# Designing an antibody Fv against carboxyvinyl-carboxyphosphonate phosphorylmutase

How does a binder cover a greasy surface while satisfying the polar groups scattered through it? This site on carboxyvinyl-carboxyphosphonate phosphorylmutase from Chitinophagaceae poses that problem. Its helices present both hydrophobic and polar side chains, and a nearby strand offers backbone groups that need hydrogen-bond partners if buried. All structures and binding changes here come from computation, and none was checked by experiment.

The target sequence is: MNNYEIFLQLHQQPTPFIIANAWNVKSASRIEENGYKAIATSSSAIANSLGYEDGEKIPFSELLFVIRRISACTSIPLSVDLERGYTNDLAELNDNIRQLIEAGVVGINLEDAAVKTLAECGVKRISMAVFLYNATYKHLDTLVKKVNAEQSFTSLF

The starting Fv is: VH: EVQLVESGGGLVQPGGSLRLSCVASGLTSIFYYMSWVRQAPGKGLEWVSAIFMIAGVTYYSDSVKGRFTISRDSSMNTLYLQMDSLRVEDTAVYFCARDKDPESGEIFFGLSGLKYWGQGTLVTVSS VL: QSVVTQPPSVSAAPGQKVTISCSGGSFGVSLLAASWYQQLPGTAPKLLIYDVNKRASGIPDRFSGSKSGTSATLDITGLQTGDEADYYCGTIDFNRKTWVFGGGTKLTVL

Binder residues are marked VH or VL, and unmarked residues belong to the target. Numbering runs sequentially along each chain and follows no antibody scheme. Each round mutates the running best, which at first is the starting Fv.

1. After VH I107N + VL I92V, does the binder hold the target more or less avidly? Much less avidly, the prediction says. VH I107, in CDR-H3, pairs its backbone with I108 and packs against I108 and L110, while VL I92 only grazes Y4. The variant has no reliable pose. A polar amide probably suits those hydrophobic strand residues poorly, though the two mutations cannot be separated. Both are dropped.

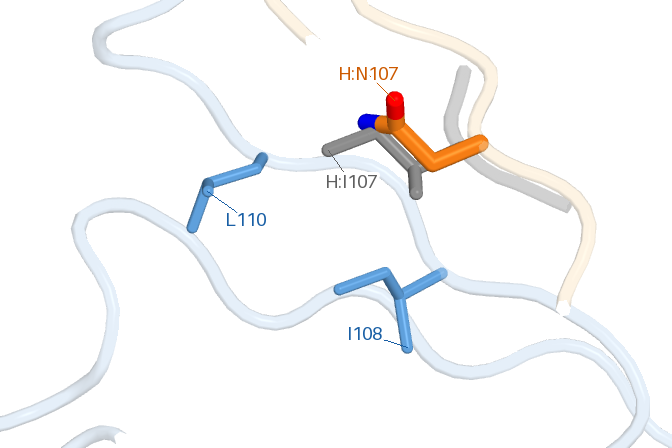
VH I107N is shown near I108 and L110, with the old side chain gray, the new one orange and target residues blue. Here and below, any dashes link polar atoms that lie close in one sampled model; some don't hold up in repeat predictions, and the text doesn't count them.

2. Does VH E106D bring about stronger binding than the running best? No, predicted binding weakens. The CDR-H3 glutamate lies against R125 and forms a salt bridge with it. Aspartate keeps the charge but is one methylene shorter, so reach may matter, although no dependable pose is available to show this. Glutamate stays.

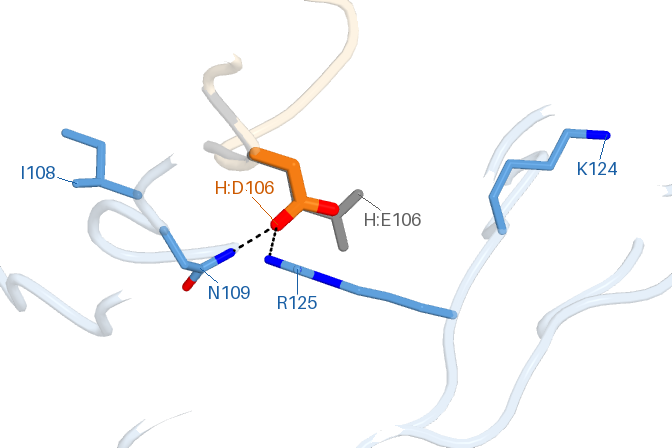
VH E106D is shown with I108, N109, K124 and R125.

3. In what direction, if any, would VH F109I move binding? Sharply downward, by computation. This CDR-H3 phenylalanine nestles among I97, I101, V105, V106, G107 and I108, and makes a backbone hydrogen bond with V106. With isoleucine, the complex cannot be modelled with confidence. Hydrophobicity alone seems insufficient, and a short, branched side chain may fail to fill the space a flat ring occupies. Phenylalanine stays.

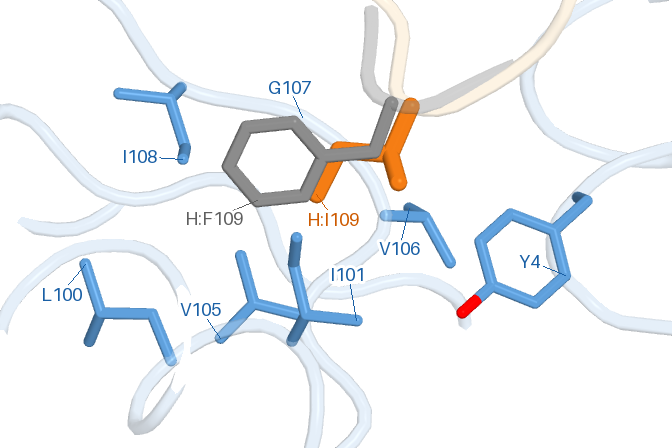
VH F109I is shown with Y4, I101 and V105 through I108.

4. Would VL K97F be worth keeping for binding? Yes, predicted binding improves greatly. The CDR-L3 lysine has no lasting contact with the target, whereas phenylalanine packs against Y4. Replacing a flexible, charged chain with a ring probably gives that tyrosine a better hydrophobic neighbor. The gain comes even though VH I107 loses contact with L110 and VH F108 with H11. This variant becomes the running best.

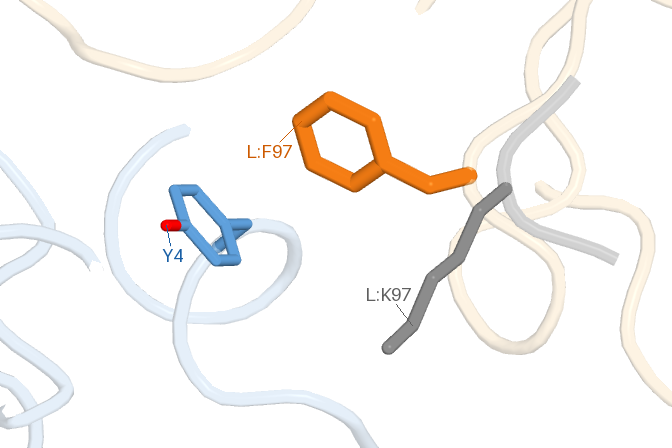
VL K97F is shown beside Y4.

5. Is VH G105E + VH F109Y predicted to strengthen or weaken binding? To weaken it greatly. VH G105 hydrogen-bonds to L110, backbone to backbone, and VH F109 occupies its hydrophobic pocket, now touching Y4 too. The variant's placement is uncertain. Glutamate could be repelled by nearby E111 and D112, or the tyrosine hydroxyl could be buried without a partner. Neither mutation is kept.

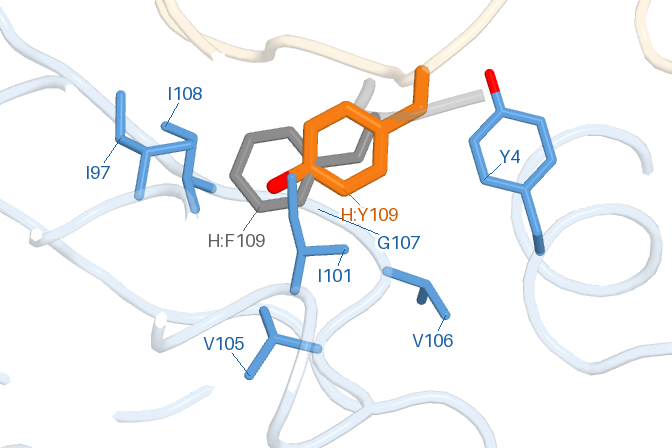
VH F109Y is shown with Y4, I97, I101 and V105 through I108.

6. Does VH I54K + VL F94S bind more tightly or more loosely than the running best? Far more loosely, as modelled. VH I54, in CDR-H2, rests on L93, N94 and I97. VL F94, in CDR-L3, covers N2, Y4 and E5 and hydrogen-bonds to N2 through its backbone. No trustworthy pose emerges. Adding a charge at one patch or removing a ring at the other could each be costly, and both mutations are discarded.

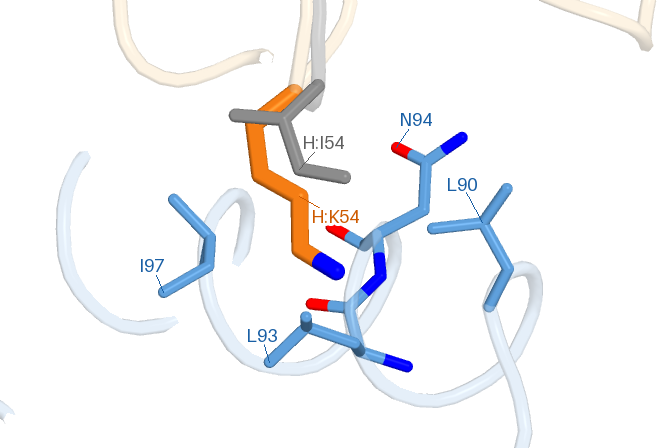
VH I54K, laid onto the earlier design's pose, is shown with L90, L93, N94 and I97.

7. After VH I30G + VH I54N + VL L32Y, is binding more or less avid? More avid, according to the prediction. VH I30 only brushes L90 and L93, and glycine makes no stable contact. VH N54 gives up packing on L93 and I97 but hydrogen-bonds to N94. In CDR-L1, VL Y32 keeps leucine's contact with Q9 and backbone bond to Q12, adding packing on E5 and Q12 and a hydrogen bond to Q9. Elsewhere, VH I107 regains L110, while VH F31 loses packing on I108 and VH E106 on R125. Matching polar helix residues with polar partners plausibly helps, but the credit belongs to the set. All three enter the running best.

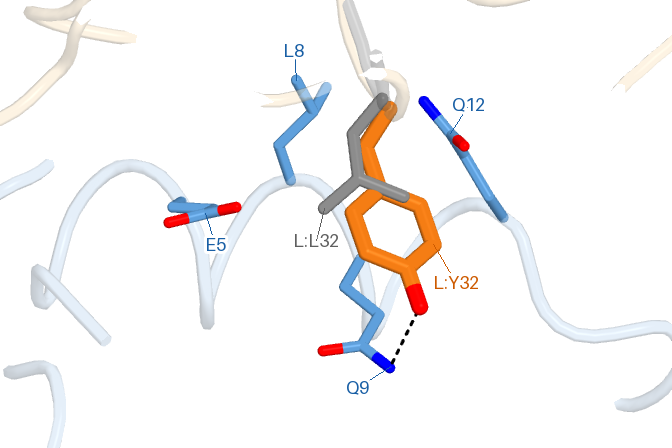
VL L32Y is shown with E5, L8, Q9 and Q12.

8. Does VH S104L + VH F109Y + VL Y32S bring about stronger binding? No, computed binding falls steeply. VH S104 has no persistent contact to lose, but the other mutations add a hydroxyl to the pocket ring and remove the tyrosine spanning E5, Q9 and Q12. Either could be responsible, and without a credible pose the leucine cannot be cleared. None is retained.

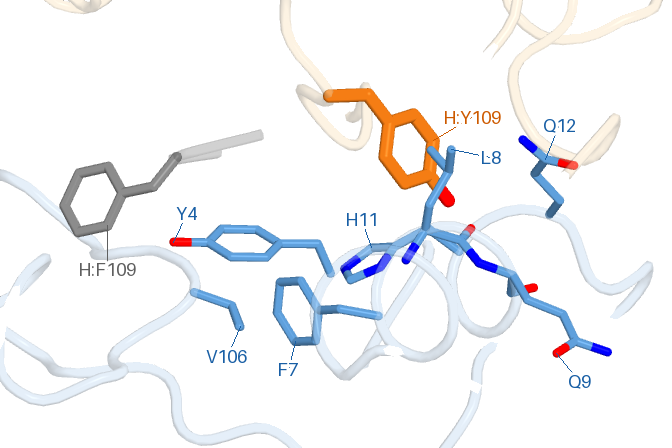
VH F109Y, laid onto the earlier design's pose, is shown with Y4, F7, L8, H11 and V106.

9. Which way, if any, would VH F109W + VL N95T move binding? Far downward, in the prediction. VL N95 hardly reaches N2, while VH F109 is closely surrounded by target residues. The larger indole may therefore be too bulky for the pocket, though the variant has no reliable pose and threonine is not tested alone. The running best stands.

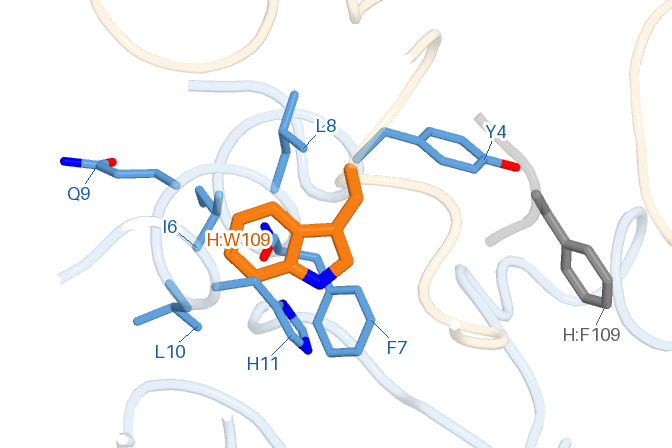
VH F109W, laid onto the earlier design's pose, is shown with Y4, F7, L8 and H11.

10. If VH F31I + VH A55D + VL F94K were adopted, would it be worth keeping? No, expected binding declines sharply. VH F31, in CDR-H1, packs against I97 and L110, VH A55 against I97 and R98, and VL F94 against N2, Y4, E5 and L8. The variant finds no convincing placement. Aspartate and lysine might seem to complement R98 and E5, but this set also removes two rings and puts charges beside hydrophobic surface, a plausible cost. All three are dropped.

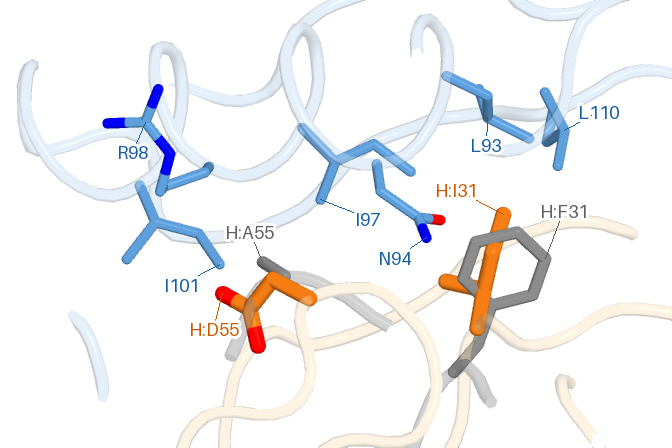
VH F31I and VH A55D are shown with L93, I97, R98, I101 and L110.

11. Is VL D51G predicted to strengthen or weaken binding? To weaken it. The CDR-L2 aspartate lightly touches L8 and Q12, and glycine grazes only Q12. VH E106 even gains a hydrogen bond to H11 and packing on H11 and R125, so the contacts do not explain the decline. Aspartate stays.

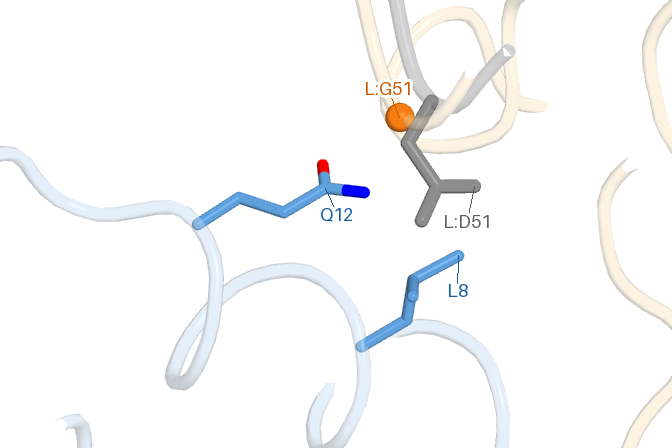
VL D51G is shown with L8 and Q12.

12. Does VL F94Q bind more tightly or more loosely than the running best? Much more loosely, by prediction. Phenylalanine covers N2, Y4, E5 and L8 and makes a backbone hydrogen bond to N2, whereas glutamine keeps only the contact with E5. This lone mutation suggests that a broad ring is needed here, which also fits the losses in the variants carrying serine or lysine. It is discarded.

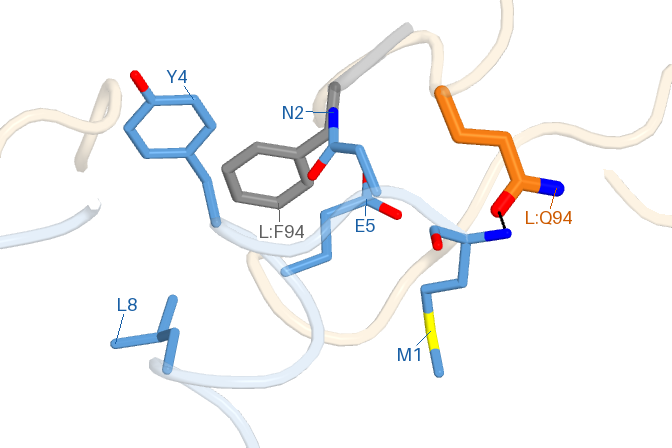
VL F94Q is shown with M1, N2, Y4, E5 and L8.

13. After VH F52W + VH F109L, is the target held more or less avidly? Far less avidly, the computation indicates. VH F52 only skims I97 and I101, while VH F109 fills the pocket beside them. No dependable pose results. Leucine may lack the necessary shape, as isoleucine seems to, although the added tryptophan could also interfere. Both phenylalanines remain.

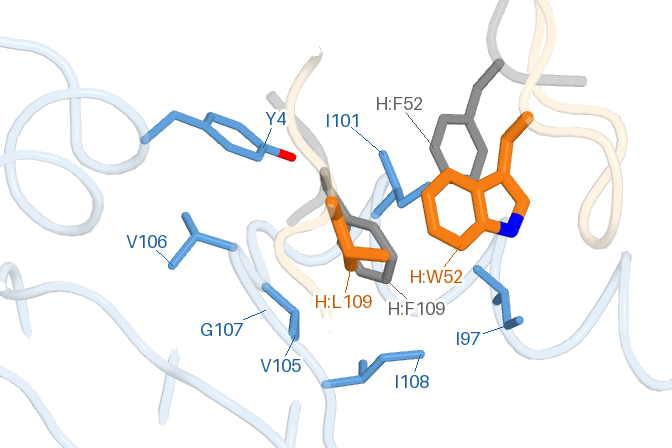
VH F109L and VH F52W are shown with Y4, I97, I101 and V105 through I108.

14. Does VH G105N + VL F94Y bring about stronger binding? Yes, stronger binding is predicted. VH N105 preserves glycine's backbone bond with L110, packs against L110 and E111, and hydrogen-bonds to the backbone of D112 and A113. A short, neutral amide is well suited to exposed peptide groups in a loop. VL Y94 loses L8 but keeps the ring's other contacts and the bond to N2. VH E106 also gains packing on F7 and H11 and a hydrogen bond to H11. Neither mutation is tested alone, and the pair joins the running best.

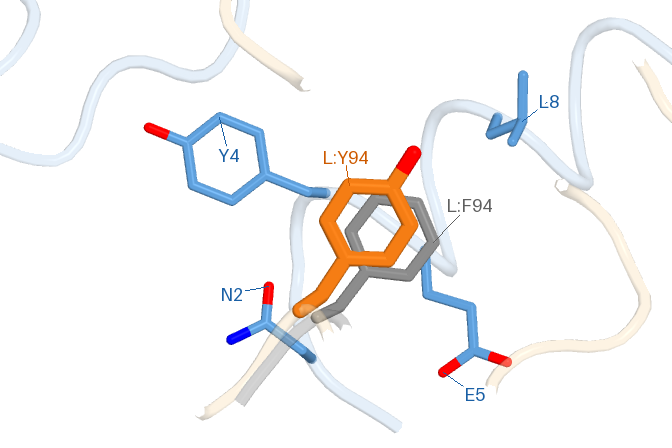
VL F94Y is shown with N2, Y4, E5 and L8.

15. In what direction would VH I107T + VH F108M + VL S30T move binding? Steeply downward, as computed. VH I107 packs on I108, L110 and A113, VH F108 lies against Y4 and F7, and VL S30 hydrogen-bonds to E5. The variant cannot be placed reliably. Reduced hydrophobic surface and a lost aromatic ring are plausible causes, but the three effects are entangled. None is carried forward.

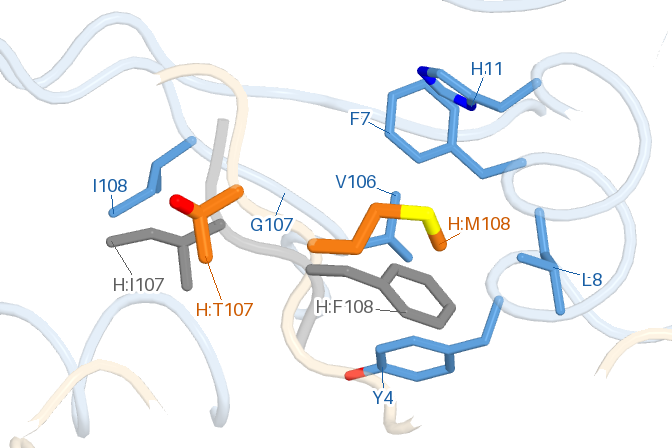
VH F108M and VH I107T are shown with Y4, F7, L8, H11 and I108.

16. Would VH N105L + VH I107T be worth keeping? No, predicted binding drops greatly. Leucine's side chain cannot replace asparagine's hydrogen bonds to D112 and A113, and threonine offers the strand less hydrophobic surface than isoleucine. Either may account for the loss, as no clear pose distinguishes them. Both are set aside.

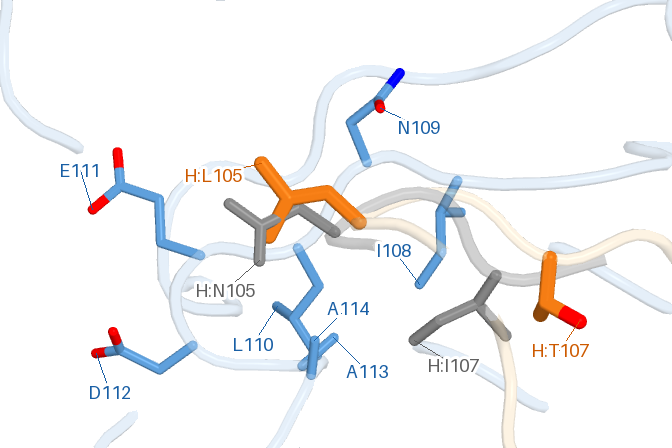
VH N105L and VH I107T, laid onto the earlier design's pose, are shown with I108 through A114.

17. Is VH E103Q predicted to strengthen or weaken binding? Neither; predicted binding stays about the same. The CDR-H3 glutamate just brushes A114, L118 and C121, and glutamine similarly brushes A114, A119 and C121. Charge seems to matter little at this fringe of the interface, and the running best is unchanged.

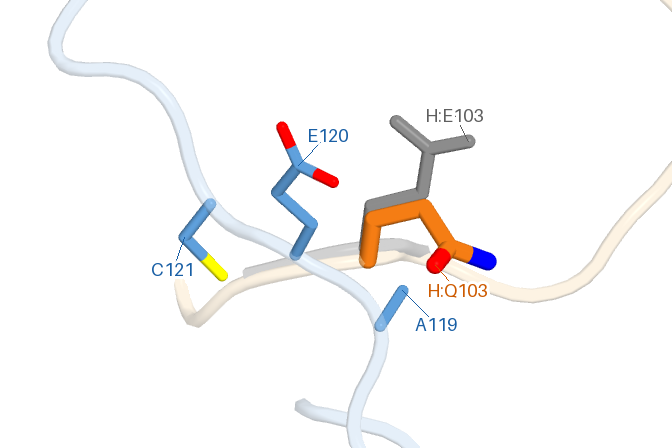
VH E103Q is shown with A119, E120 and C121.

The best design overall comes from round 14 and carries VH I30G + VH I54N + VH G105N + VL L32Y + VL F94Y + VL K97F. It is predicted to bind far better than the starting Fv, with a confidently modelled interface.

Its sequence is: VH: EVQLVESGGGLVQPGGSLRLSCVASGLTSGFYYMSWVRQAPGKGLEWVSAIFMNAGVTYYSDSVKGRFTISRDSSMNTLYLQMDSLRVEDTAVYFCARDKDPESNEIFFGLSGLKYWGQGTLVTVSS VL: QSVVTQPPSVSAAPGQKVTISCSGGSFGVSLYAASWYQQLPGTAPKLLIYDVNKRASGIPDRFSGSKSGTSATLDITGLQTGDEADYYCGTIDYNRFTWVFGGGTKLTVL

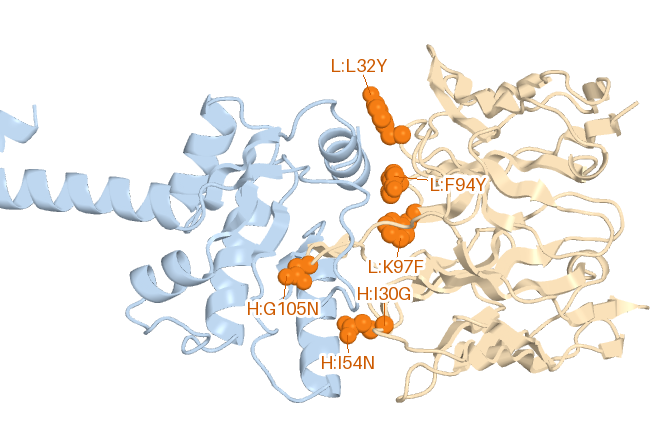
The final complex is shown with the target pale blue, the binder pale orange and side chains that differ from the start as orange spheres.

What does this target want from a binder? The predictions favor a CDR-H3 that pairs its backbone with V106, I108 and L110. Along it, they favor phenylalanine at VH 109 for the pocket, isoleucine at VH 107 for the strand, and glutamate at VH 106 to reach R125. Around Y4 they favor aromatic rings at VL 94 and VL 97. VH F108 and VH F31 supply further hydrophobic packing, though neither is tested alone.

At the polar margins, the predictions favor neutral hydrogen-bonding side chains: VH N54 for N94, VH N105 for the backbone of D112 and A113, and VL Y32 for Q9. Each of these is supported only as part of a combination. The predictions argue against replacing VH F109, shortening VH E106, removing the ring at VL 94 or reducing VL D51 to glycine. With less certainty, they also discourage polar residues at VH 107 and new charges beside the hydrophobic patches.